User: The target is the CYTH domain of Escherichia coli inorganic triphosphatase: AQEIELKFIVNHSAVEALRDHLNTLGGEHHDPVQLLNIYYETPDNWLRGHDMGLRIRGENGRYEMTMKVAGRVTGGLHQRPEYNVALSEPTLDLAQLPTEVWPNGELPADLASRVQPLFSTDFYREKWLVAVDGSQIEIALDQGEVKAGEFAEPICELELELLSGDTRAVLKLANQLVSQTGLRQGSLSKAARGYHLAQGN

The binder is a nanobody, starting from: ELQLVESGGGLVQAGGSLTVSCAASGFTNLGGIMGWSRQAPGKERELVAAIDSGGGTAYADTVKGRFTISRDNAKNTLYLQMNSLKPEDTAMYYCAKESVIMWDWKIYWGQGTQVTVSG

Where does it sit?

Advisor: With each chain numbered sequentially, not by an antibody scheme, binder W103 in CDR3 lies among target Y39, G53, L54, R55, T66, K68 and A191. CDR1 meets target G49 and, along with CDR2, the target loop from G71 to H78. All structures and binding changes here are computed by a predictive model, not measured.

User: Take that as the template, our best design so far. Tell me what A to D at position 58 does to predicted affinity.

Advisor: Leaves it about unchanged in the prediction, so the template stays. This CDR2 residue still touches target G76 and adds a hydrogen bond to target H78, but binder E98 loses its own bond to that histidine, perhaps an even trade.

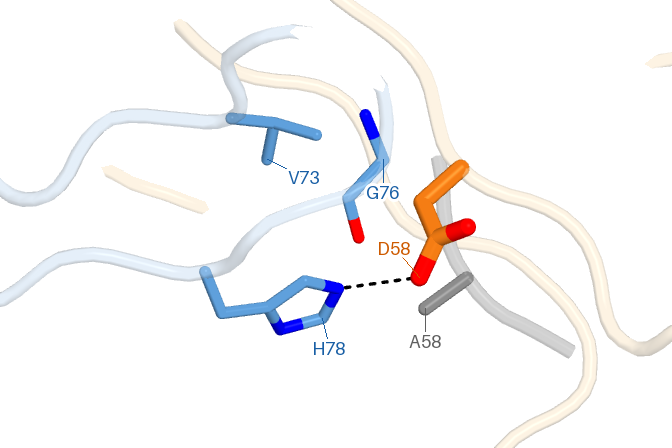
A to D at position 58, old side chain gray and new orange, with target V73, G76 and H78 in blue. Throughout, dashed lines are the polar contacts of just the one model drawn; the text counts only contacts that most of the models share.

User: Does N to M at position 29, with G to T at position 32, give better predicted affinity than the template has?

Advisor: No, far poorer predicted affinity. In the template, these CDR1 residues touch target G49 and graze target A70 and G71, respectively. Neither replacement can be placed reliably, so contacts cannot explain the drop.

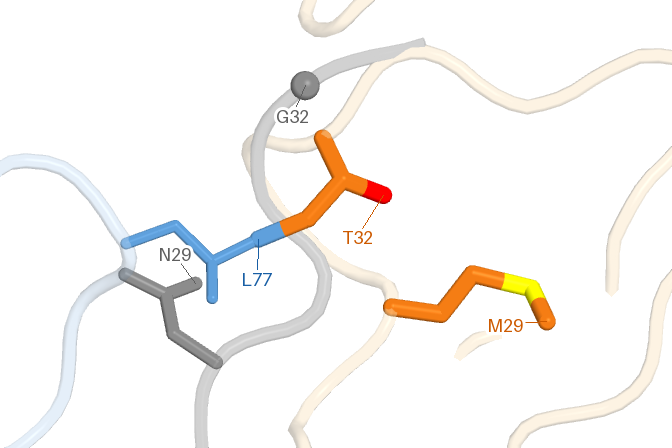
N to M at position 29 and G to T at position 32, with the old binder overlaid on the new pose and target L77 drawn.

User: If we change V to L at position 100, do we lose predicted affinity?

Advisor: No, we are predicted to gain it. Valine in CDR3 touches only target D51, while leucine also reaches target M52 and K68 and makes a backbone hydrogen bond to D51. The longer side chain probably fills the space better. L100 joins the template.

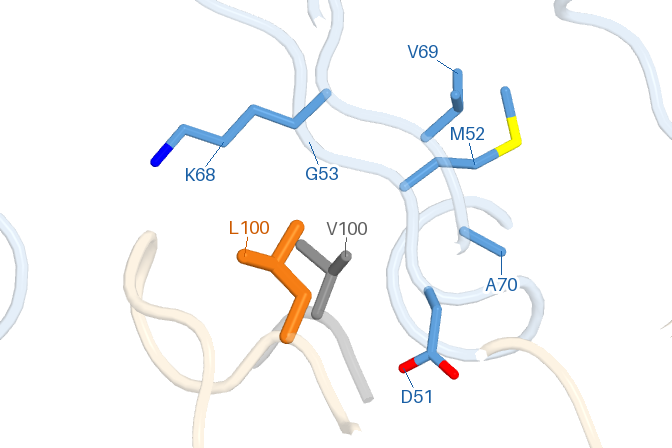
V to L at position 100, with target D51, M52 and K68.

User: Tell me what M to T at position 102 does to modelled affinity.

Advisor: Leaves it about level in the model, and methionine stays. Threonine keeps CDR3 against target helix residues A192 and Y195 but gives up H196, suggesting that methionine's extra reach adds little.

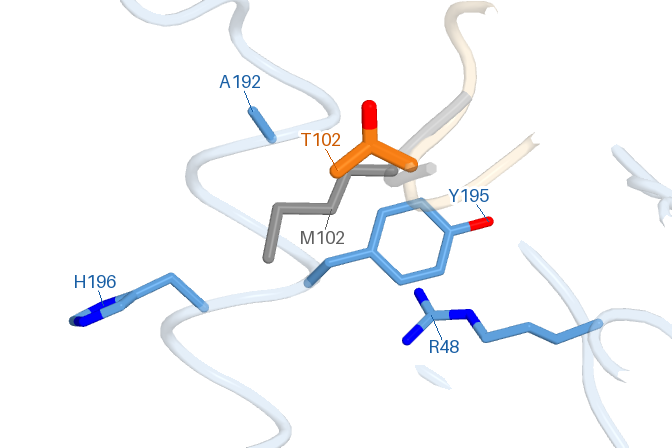
M to T at position 102, with target A192, Y195 and H196.

User: Does A to D at position 58, with M to D at position 102, beat the template's predicted affinity?

Advisor: No, predicted affinity is about equal, so the pair is not adopted. Binder D58 hydrogen-bonds to the backbone of target G75 and G76, and binder D102 to target H196. Binder I33 loses contact with target R72 and H78, which may offset those gains.

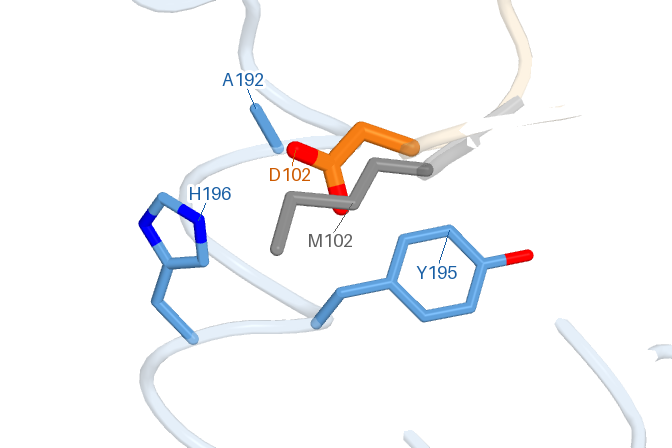
M to D at position 102, with target A192, Y195 and H196.

User: If we change N to S at position 29 and L to F at position 30, does expected affinity fall?

Advisor: No, it is expected to rise, and both edits enter the template. Binder residue 29 switches its hydrogen bond from target G49 to D51. Binder residue 30, previously without a steady contact, pairs backbone to backbone with target G49, and binder G31's backbone bonds to target D51, which loses its salt bridge to binder K97. CDR1 seems to settle better, though neither edit can be credited alone.

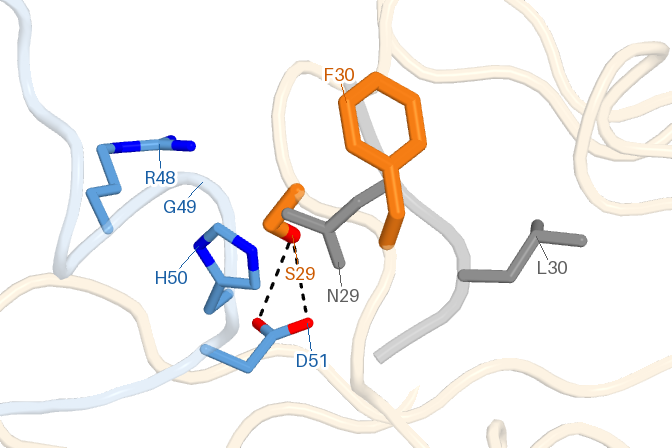
N to S at position 29 and L to F at position 30, with target R48, G49, H50 and D51.

User: Tell me what G to R at position 31 does to predicted affinity.

Advisor: Lowers it in the prediction, so glycine stays. Its backbone bond to target D51 disappears, and arginine only brushes target G49, H50 and D51. Binder S29, F30 and G32 lose hydrogen bonds too, as if a side chain here displaces the loop.

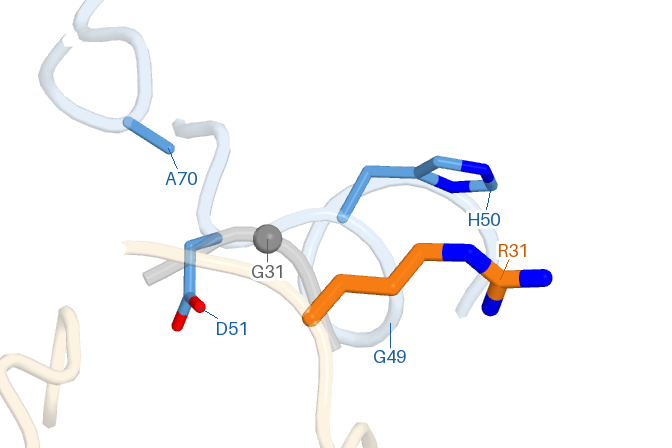
G to R at position 31, with target G49, H50, D51 and A70.

User: Does F to I at position 30, with S to G at position 99, improve modelled affinity?

Advisor: No, modelled affinity is poorer, and the template stands. Binder I30 loses the backbone pairing with target G49, and binder G31 and G32 lose their bonds to target D51. Position 99 in CDR3 only skims that aspartate before and after. Either edit could be unsettling the loops.

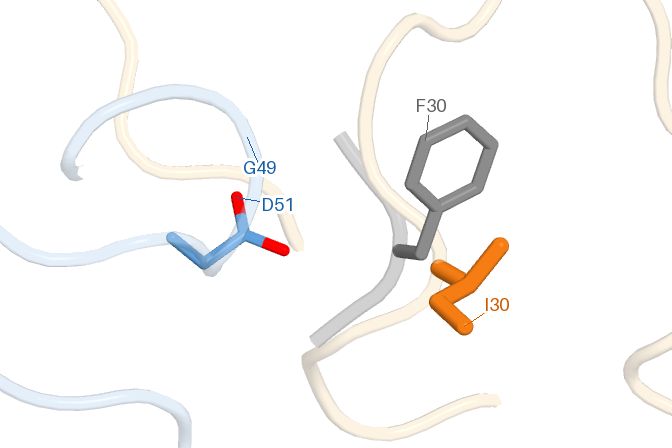
F to I at position 30, with target G49 and D51.

User: If we change G to K at position 31, do we lose predicted affinity?

Advisor: Yes, predicted affinity falls, so the edit is dropped. Lysine rests against target H50 and D51, but the same CDR1 hydrogen bonds vanish as with arginine. A positive charge near the aspartate apparently cannot replace glycine's close backbone approach.

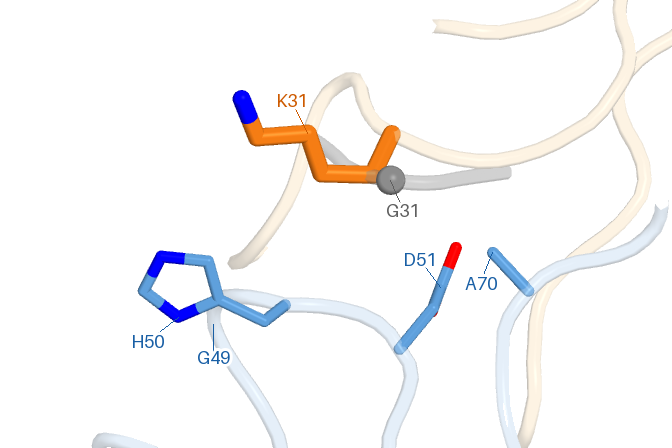
G to K at position 31, with target G49, H50, D51 and A70.

User: Tell me what A to F at position 50, with M to S at position 102, does to computed affinity.

Advisor: Probably lowers it, though the prediction is uncertain, and neither edit is kept. Binder F50 in CDR2 leans on target V73 and H78, where alanine hardly reaches V73. Binder S102 keeps target A192 but loses Y195 and H196. The two effects cannot be separated.

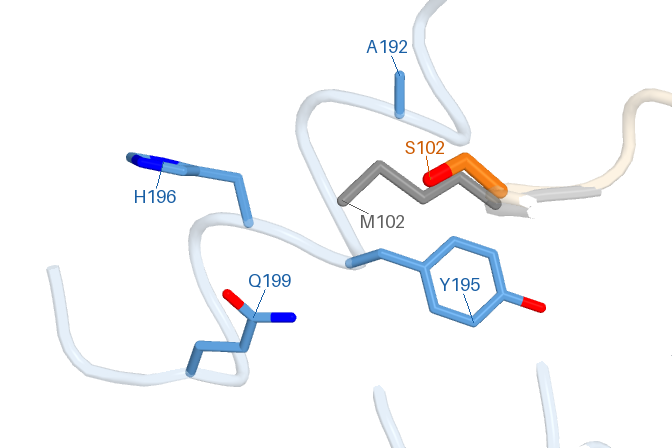
M to S at position 102, with target A192, Y195, H196 and Q199.

User: Does T to E at position 28 give better predicted affinity than the template has?

Advisor: No, about equal predicted affinity, so threonine stays. Glutamate turns a glancing CDR1 contact with target R48 into a salt bridge, but binder F30 and G31 lose their backbone bonds to the target, possibly cancelling the benefit.

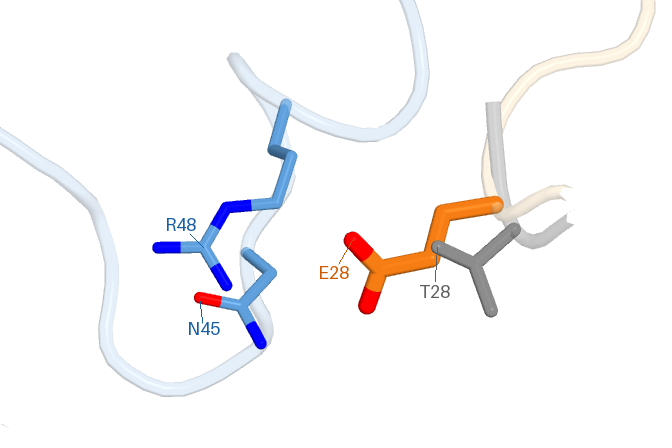
T to E at position 28, with target N45 and R48.

User: If we change M to D at position 102 by itself, do we lose modelled affinity?

Advisor: No, the model predicts a gain, and D102 joins the template. Aspartate keeps contact with target A192 and Y195 and hydrogen-bonds to target H196, which methionine, threonine and serine do not. That bond plausibly helps. The earlier variant with D102 has it without a gain, but also carries D58 and the older CDR1, so context seems to matter.

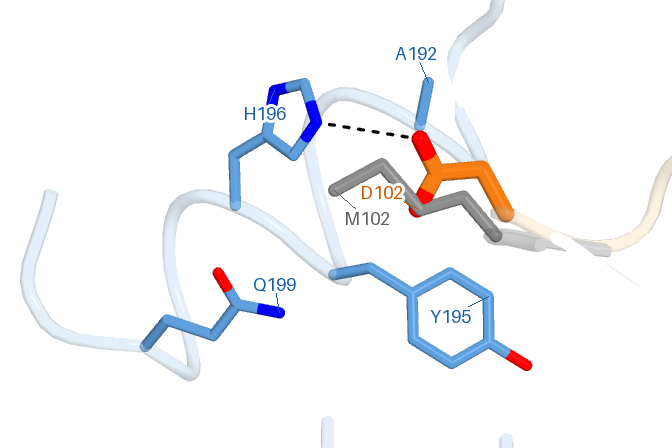
M to D at position 102, with target A192, Y195, H196 and Q199.

User: Tell me what I to E at position 33, with G to S at position 56, does to predicted affinity.

Advisor: Lowers it sharply in the prediction, so the template stands. Binder E33 gains a hydrogen bond to target H78 but loses target G71, while position 56 in CDR2 remains at the fringe of target V73. Placing E33's charge against that nonpolar valine may be costly, though this variant does not isolate it.

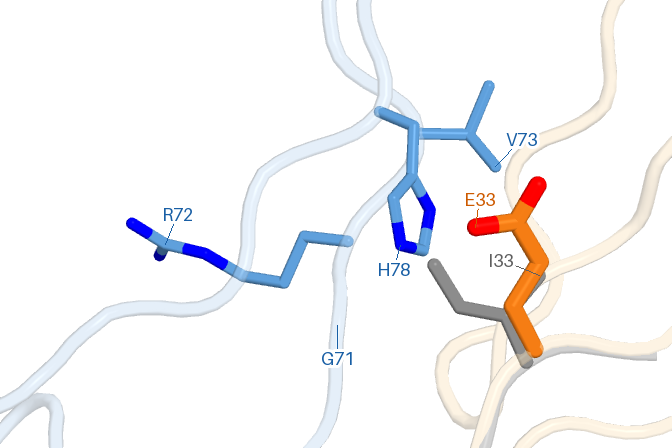
I to E at position 33, with target G71, R72, V73 and H78.

User: Does F to Y at position 30, with W to R at position 105, improve expected affinity?

Advisor: No, expected affinity is poorer, and neither is kept. Binder W105 in CDR3 lies across target D51, V69, A70 and R80. Arginine forms a salt bridge with D51 but gives up much of that packing and puts positive charge beside R80. Binder Y30 also loses the backbone pairing with target G49, so either edit may contribute.

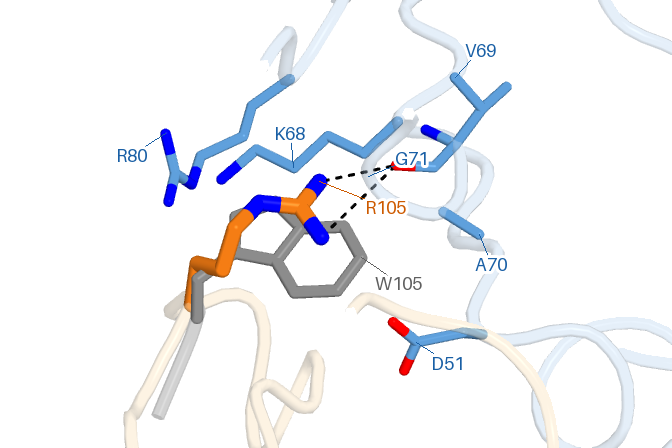
W to R at position 105, with target D51, V69, A70 and R80.

User: If we change S to Y at position 29, do we lose predicted affinity?

Advisor: Yes, predicted affinity falls, so serine stays. Tyrosine lies against target G49, H50 and D51 but lacks serine's hydrogen bonds to target R48 and D51. Binder residues 30 to 32 lose their backbone bonds too, suggesting the ring is too bulky here.

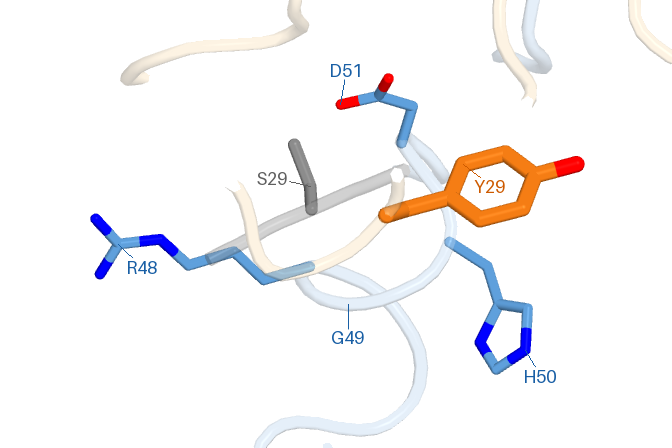
S to Y at position 29, with target R48, G49, H50 and D51.

User: Tell me what I to V at position 33 does to modelled affinity.

Advisor: Leaves it much the same in the model, and isoleucine stays. Valine touches the same target residues, G71, V73 and H78, so a slightly smaller nonpolar side chain seems sufficient.

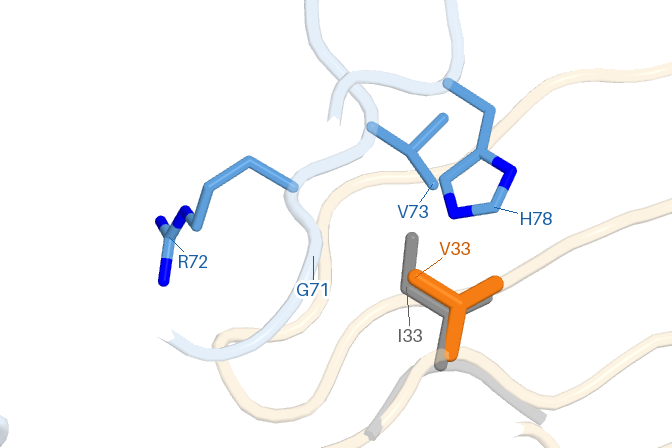
I to V at position 33, with target G71, R72, V73 and H78.

User: Does D to S at position 52 give better predicted affinity than the template has?

Advisor: No, far poorer predicted affinity, so aspartate stays. Serine in CDR2 still touches target R72 and V73 but loses the hydrogen bond to V73's backbone, and CDR1 loses its backbone bonds to target G49 and D51. Aspartate may anchor the wider pose, helped by its negative charge near target R72.

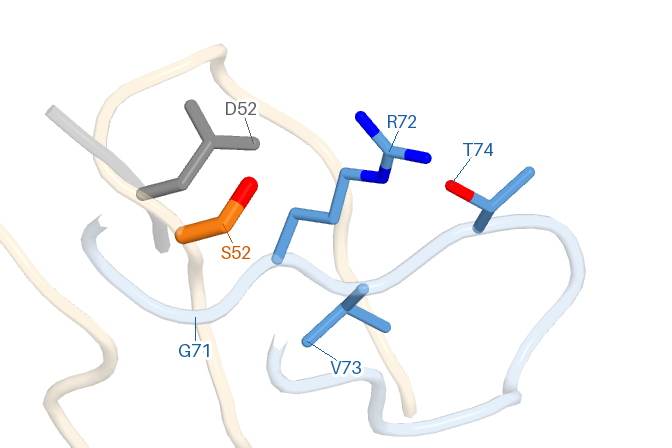
D to S at position 52, with target G71, R72, V73 and T74.

User: Which design is best overall?

Advisor: The one combining N to S at position 29, L to F at position 30, V to L at position 100 and M to D at position 102. It is predicted to bind far better than the start, with a confidently modelled interface: ELQLVESGGGLVQAGGSLTVSCAASGFTSFGGIMGWSRQAPGKERELVAAIDSGGGTAYADTVKGRFTISRDNAKNTLYLQMNSLKPEDTAMYYCAKESLIDWDWKIYWGQGTQVTVSG

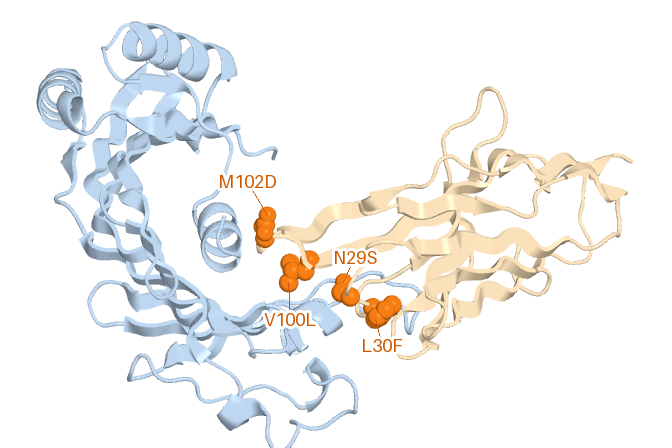
The final complex, target pale blue and binder pale orange, with side chains that differ from the start as orange spheres.

User: What does this target want from a binder?

Advisor: The predictions favor a CDR1 backbone hydrogen-bonded to target G49 and D51, with small, polar S29 alongside F30, and glycines at 31 and 32. Against the target's V73 loop, they favor isoleucine or valine at binder position 33 and aspartate at 52.

In CDR3, they favor nonpolar L100 reaching target M52 and K68 and, in this template, D102 bonding to target H196. Binder W103 and W105 supply broad aromatic contact, although W103 is never varied and W105 never alone.

They disfavor a bulky ring at binder position 29, long positive side chains at 31 and serine at 52. Charge at 33 or 105 is suspect, on the evidence of paired edits only. Avoid adding a salt bridge or hydrogen bond at the expense of CDR1's backbone bonds, since no variant making that trade is predicted to bind better.